The starting design was a helical minibinder of 94 residues, and it had no well-defined resting place on its target, a nuclear transport factor 2 family protein from Pseudonocardia. Every structure and binding effect described here was computed rather than measured.

Target sequence: MTDIQAFADRYVAIWNEADPATRRAAVDELWAPDATEYTDTREHRGHAALRERVRSSHDELVADKGYRFHRDGPAHGHHGTVAFRAVMRPAAGGDVEWSALIVARLDDEGRIREDHQFALAP

Starting binder sequence: SNLSLKERQKKAMEELKKLLEKAKKENAGKKSKKEKKFSKEQEEAIKKLAKLFKELGMSEDLLFMVENLIANMDKGFNEESTEDMIEFLEENLQ

Here is the predicted structure of the unmutated complex.
Amino acid sequence: MTDIQAFADRYVAIWNEADPATRRAAVDELWAPDATEYTDTREHRGHAALRERVRSSHDELVADKGYRFHRDGPAHGHHGTVAFRAVMRPAAGGDVEWSALIVARLDDEGRIREDHQFALAP
Amino acid sequence: SNLSLKERQKKAMEELKKLLEKAKKENAGKKSKKEKKFSKEQEEAIKKLAKLFKELGMSEDLLFMVENLIANMDKGFNEESTEDMIEFLEENLQ
């Protein structure tokens, strides 16, 4: 049984993880091997693409620009689908600069088969 | 060329994979991260392949991967990203 709040926390935490090996392992654990992530402008299918997708965002937004990601409110879920909001704000303090609704469809093992990040108005 | 679009796409991916595998082998014997680099010839070849991928209408996912590879070349040879790119190419060549 997948705890949906813990799932949402793990999802958000991966983007903040500074250690490359830990982040890569978390990608492999969180997404199914043939999973697809959809953003507003791109899709990323399979572990190799997802590792690079997560690495690229982490390095640019967290490591280089000093942002952090947080869950915004509780996660909701039913029928193998989990939905929650995430936000990005400066780690040093400041306003939210990006937010999204995350919707993830999980397989029977609790791994992501598909997830969507729907960008929301700040 | 006499090759179909699919054959040209596959050939371009195979060329990049072979180049990255060679770069990985050349860097495997080096002890420090600062010694690990792509050669100037390899960097030029990667940039030419990236242009070719755009001209061949390769998937946005592949173009994203290659653009990130190029952006990181100035920082030297990154084993993790190179291994991920090789794995990605293998999956797309299957």

Each candidate added substitutions to the current lead, initially the starting design, and was compared with it.

## Candidate 1: D61I, N68K, E80Q

Introduced into the starting design, D61I, N68K and E80Q produced a predicted loss in binding. They removed acids from binder helices 3 and 4 and added a lysine to helix 3. Neither design docked convincingly, so contacts could not explain the loss.

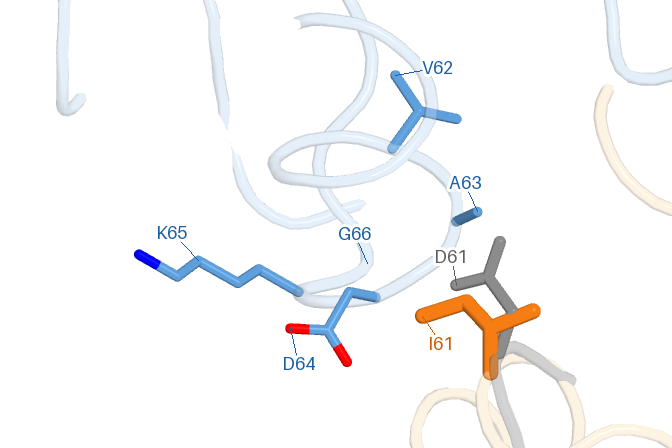
D61I near target V62, D64 and K65, with the old binder overlaid on the new pose, the old side chain gray, the new one orange and target residues blue. Throughout, dashed lines are the polar contacts of just the one model drawn; the text counts only contacts that most of the models share.

## Candidate 2: F64D, E80D, D84A

With F64D, E80D and D84A, predicted engagement with the target faded. Helix 3 traded an aromatic ring for a charge, while helix 4 had one acid shortened and another removed. The placement remained too uncertain to suggest why.

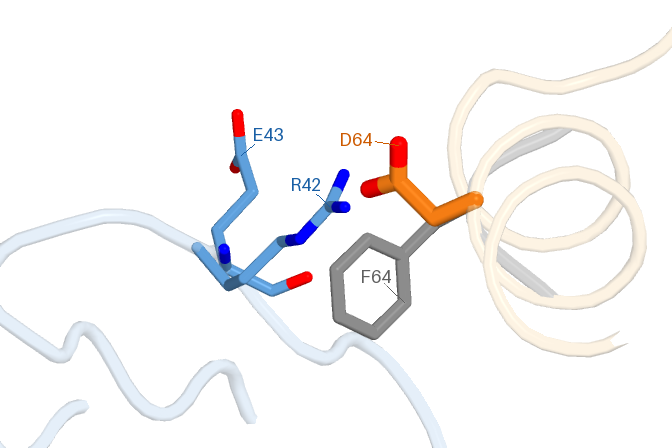
F64D near target R42 and E43, with the old binder overlaid on the new pose.

## Candidate 3: D61A, E67D, N72D

With the starting design as the baseline, D61A, E67D and N72D lowered predicted affinity. Rearranging the acids along helix 3 yielded no reliable interface to interpret.

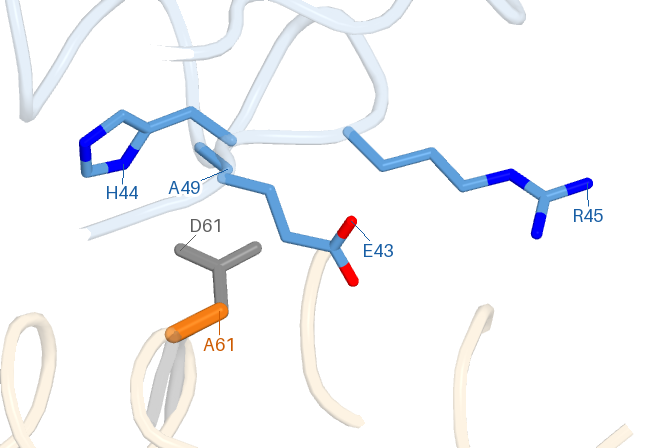
D61A near target E43, H44, R45 and A49.

## Candidate 4: L49Q, L62F, N68D

L49Q, L62F and N68D were predicted to be affinity-reducing. Helix 2 lost a hydrophobic side chain, and helix 3 gained a ring and an acid. The pose was still unresolved, and the starting design remained the lead.

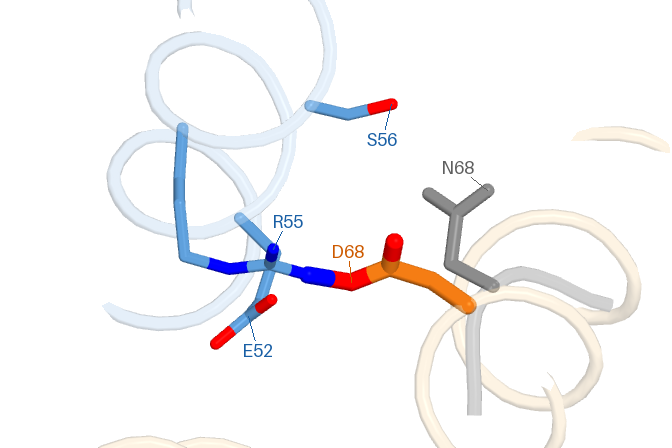
N68D near target E52, R55 and S56.

## Candidate 5: F64Y, D84N, M85F

F64Y, D84N and M85F rendered the binder far more potent in predicted binding, and this candidate became the current lead. A defined pose emerged. Y64, on helix 3, lay against target R42 and H44. N84, on helix 4, nestled against target R51 and E52 and hydrogen-bonded to E52, while F85 made no consistent target contact.

An aspartate would be expected to repel E52, whereas asparagine can donate a hydrogen bond to it. That was a plausible source of the gain, but the three substitutions were not tested separately.

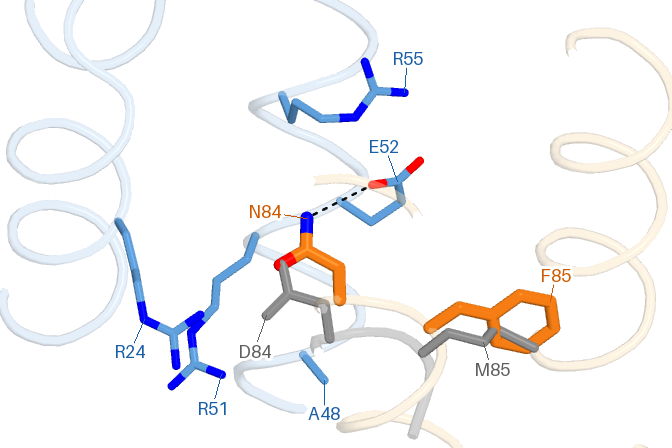
D84N and M85F near target R24, A48, R51, E52 and R55.

## Candidate 6: D61F, E87D, E91L

D61F, E87D and E91L probably left the binder holding the target far less tightly, according to the prediction. In the lead, binder D61 had grazed the target stretch from R42 to R45, E87 had formed salt bridges with R24 and R51, and E91 had hydrogen-bonded to the backbone of A48. The variant had no dependable pose. Leucine could not supply that hydrogen bond, and phenylalanine may have suited the polar stretch poorly.

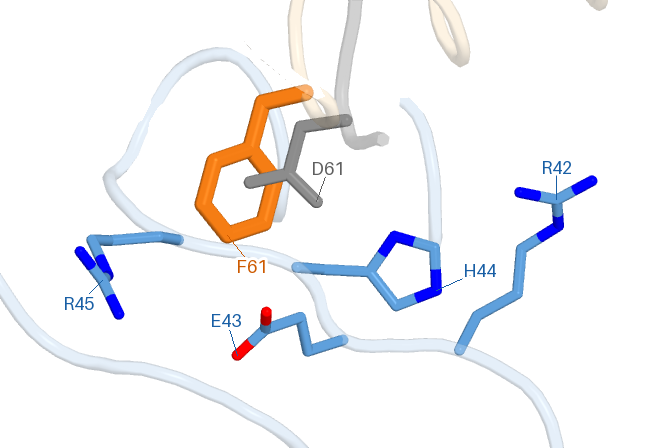
D61F near target R42, E43, H44 and R45.

## Candidate 7: S81K, E87Q, E91H

Introduced into the current lead, S81K, E87Q and E91H produced a large predicted loss in binding, and the pose dissolved. Binder S81 had hydrogen-bonded to target E52 while resting against R55, so lysine may have brought unwelcome bulk and charge beside that arginine. E87Q also removed the charge that paired with target R24 and R51, and E91H replaced the partner of the A48 backbone.

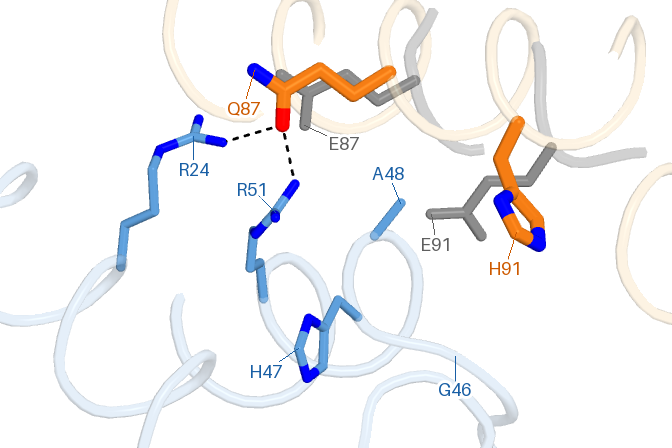
E87Q and E91H near target R24, H47, A48 and R51.

## Candidate 8: D61N, N78Y, E80L

The D61N, N78Y, E80L variant's predicted engagement faded. Binder N61 gained contact with target H44 and a hydrogen bond to the R45 backbone, but Y78, in a loop, found no lasting partner. L80 lay against target P20 and R55 without the salt bridge that E80 had made to R23, and binder E91 lost its hydrogen bond. These losses apparently outweighed the new contacts, so the lead was unchanged.

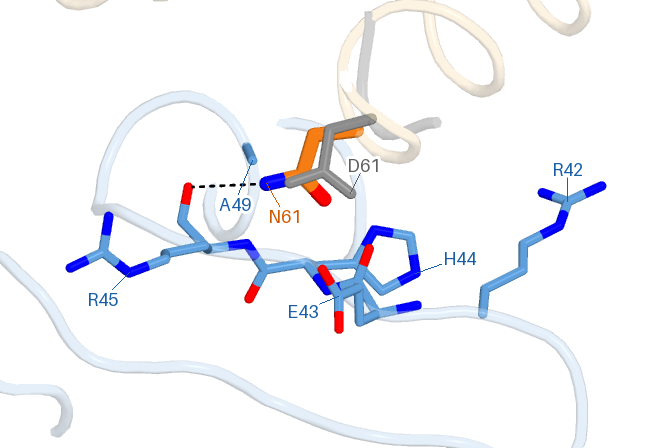
D61N near target R42, H44, R45 and A49.

## Candidate 9: Q42L, E43Q, E87D

With the current lead as the baseline, Q42L, E43Q and E87D raised predicted affinity, and all three were carried forward. Binder positions 42 and 43, on helix 2, had no sustained target contact before or after. The shorter D87 kept the salt bridges to target R24 and R51, so the contacts did not explain the gain. They did suggest that E87D alone had not caused the collapse of candidate 6.

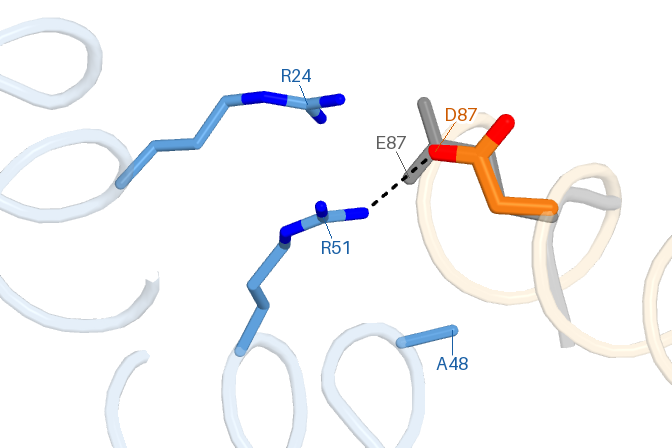
E87D near target R24, A48 and R51.

## Candidate 10: Y64W, E80K, E91M

Y64W, E80K and E91M were predicted to be strongly affinity-reducing, and no trustworthy pose survived. Binder Y64 had rested on target R42, while E91 by now only brushed H47 and A48. E80K placed a positive charge where an acid had paired with target R23 and lain against R55. Repulsion was a likely contributor, although the bulkier tryptophan could also have mattered.

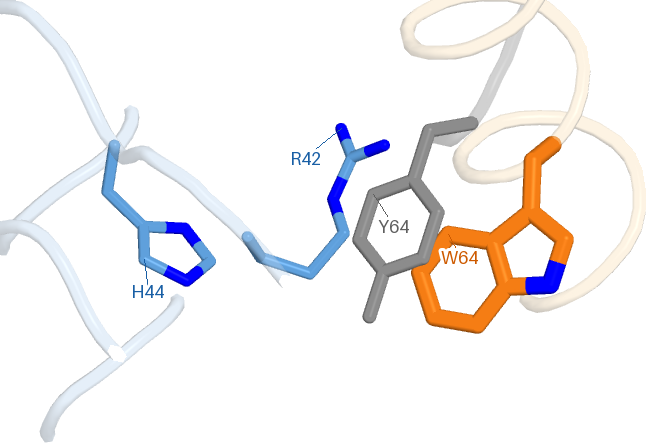
Y64W near target R42 and H44, with the variant overlaid on the earlier pose.

## Candidate 11: E55K, M73L, E80S

E55K, M73L and E80S rendered the binder much less potent in predicted binding. Binder positions 55 and 73 stayed clear of the target. S80 lost the salt bridge to target R23 and scarcely reached P20 and R55. This pointed to the value of glutamate's length and charge, despite its closeness to the acidic target D59, though indirect effects of the other substitutions remained possible.

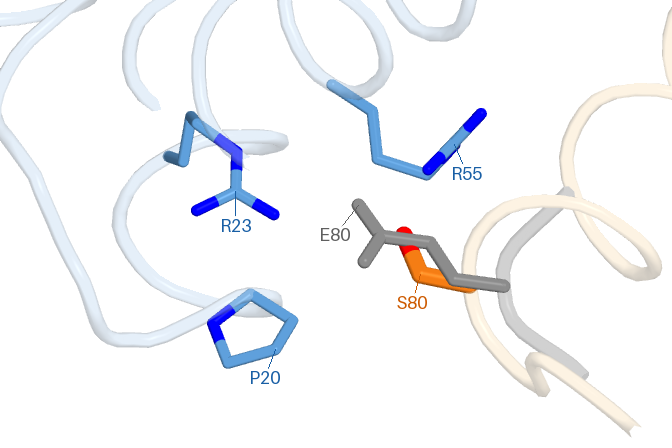
E80S near target P20, R23 and R55.

## Candidate 12: K34E, Y64F, N84D

K34E, Y64F and N84D were predicted to leave the binder holding the target much less tightly. Binder K34 had sat in a loop outside the interface. The other two substitutions reversed changes from candidate 5, removing the tyrosine hydroxyl and restoring an acid beside target E52. The pose became uncertain again, suggesting that Y64, N84 or both helped to secure it.

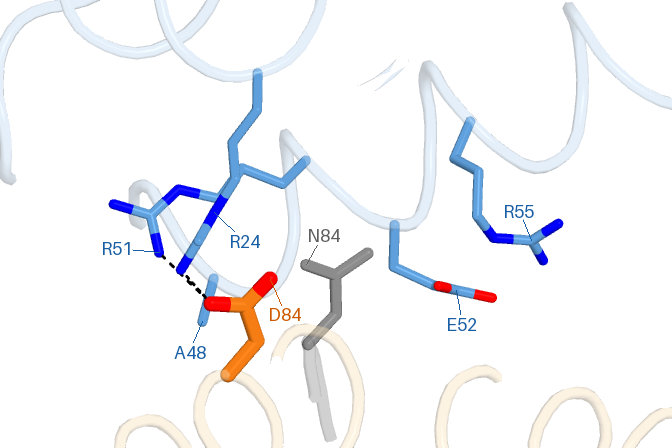
N84D near target R51, E52 and R55.

## Candidate 13: Y64Q, N78E, E80V

Introduced into the current lead, Y64Q, N78E and E80V produced a large predicted loss in binding and left no settled pose. Glutamine lacked the flat ring that had lain on target R42, and valine could not form a salt bridge with R23. E78 added an acid near target R55 and D59. Any of these could have contributed.

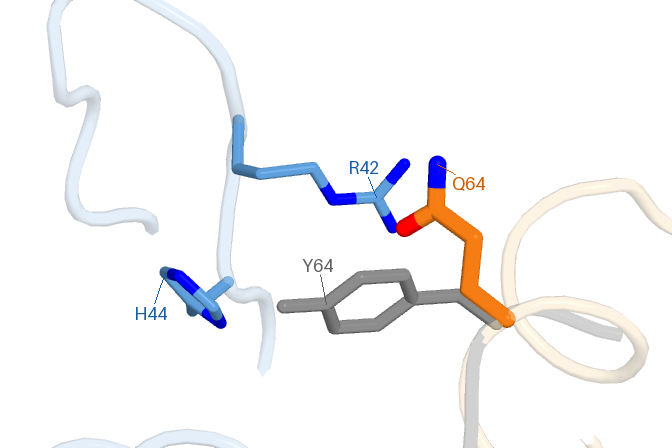
Y64Q near target R42 and H44, with the variant overlaid on the earlier pose.

## Candidate 14: N78R, S81D, F88Y

With N78R, S81D and F88Y, predicted engagement faded sharply, and the binder could no longer be placed reliably. R78 brought positive charge near target R55, and D81 put an acid where serine had hydrogen-bonded to E52. Y88 added a hydroxyl to a ring that had covered target A48 and A49. Each was a plausible mismatch, but none was isolated.

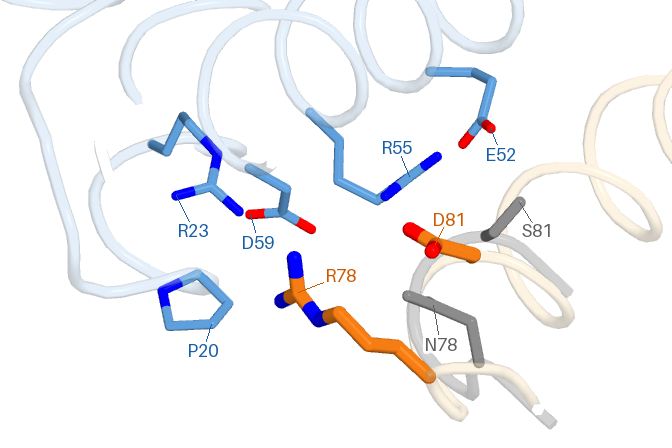
N78R and S81D near target R23, E52, R55 and D59, with the variant overlaid on the earlier pose.

## Candidate 15: E60P, N78D, D87E

Relative to the current lead, E60P, N78D and D87E lowered predicted affinity and were not kept. Binder E87 retained the salt bridges to target R24 and R51. D78 gained one with R55 but also sat near the like-charged D59. P60 gave up a faint contact with target R42 and may have disturbed helix 3, since proline lacks a backbone hydrogen-bond donor.

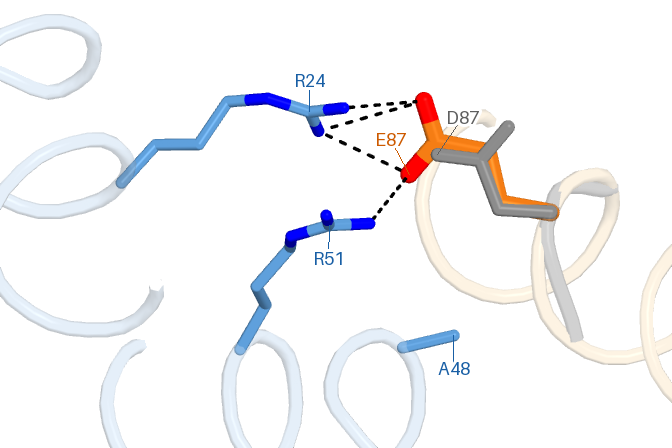
D87E near target R24, A48 and R51.

## Candidate 16: R8Q, L16A, F88M

R8Q, L16A and F88M were predicted to be affinity-enhancing, and all three were kept. The first two lay on helix 1, out of contact with the target. M88 covered target A48 and A49, as phenylalanine had. Elsewhere, binder Y64 gained contact with target E52 and R53, and E67 formed a salt bridge with R42. The flexible methionine may have let helix 3 settle closer, although the helix 1 substitutions could have shared the credit.

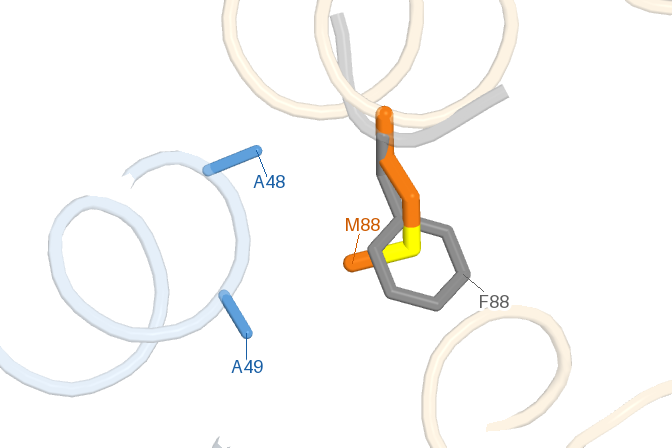
F88M near target A48 and A49.

## The resulting design

Candidate 16 was the best design overall, with a confidently modelled interface and far better predicted binding than the start. It carried R8Q, L16A, Q42L, E43Q, F64Y, D84N, M85F, E87D and F88M.

Final binder sequence: SNLSLKEQQKKAMEEAKKLLEKAKKENAGKKSKKEKKFSKELQEAIKKLAKLFKELGMSEDLLYMVENLIANMDKGFNEESTENFIDMLEENLQ

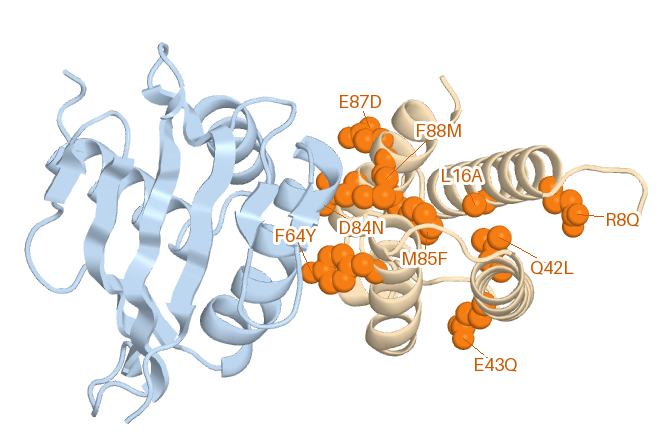
The final complex, with the target pale blue, the binder pale orange and side chains that differ from the start as orange spheres.

## What this target wants

The predictions favored an interface carried by binder helices 3 and 4, with acids facing the target's arginines: E67 for R42, E80 for R23, and D87 for R24 and R51. Position 87 kept its salt bridges with either acid. Around target E52, they favored neutral hydrogen-bonding side chains at binder N68, S81 and N84, with M65 resting alongside. Tyrosine suited position 64, spanning target R42, H44, E52 and R53, and a nonpolar side chain at 88 suited A48 and A49.

The predictions disfavored candidates that removed the acid at 80 or 87, put a charge at 81 or 84, or replaced Y64. Because substitutions always came in groups, these preferences were inferences, and an added contact did not by itself ensure better predicted binding.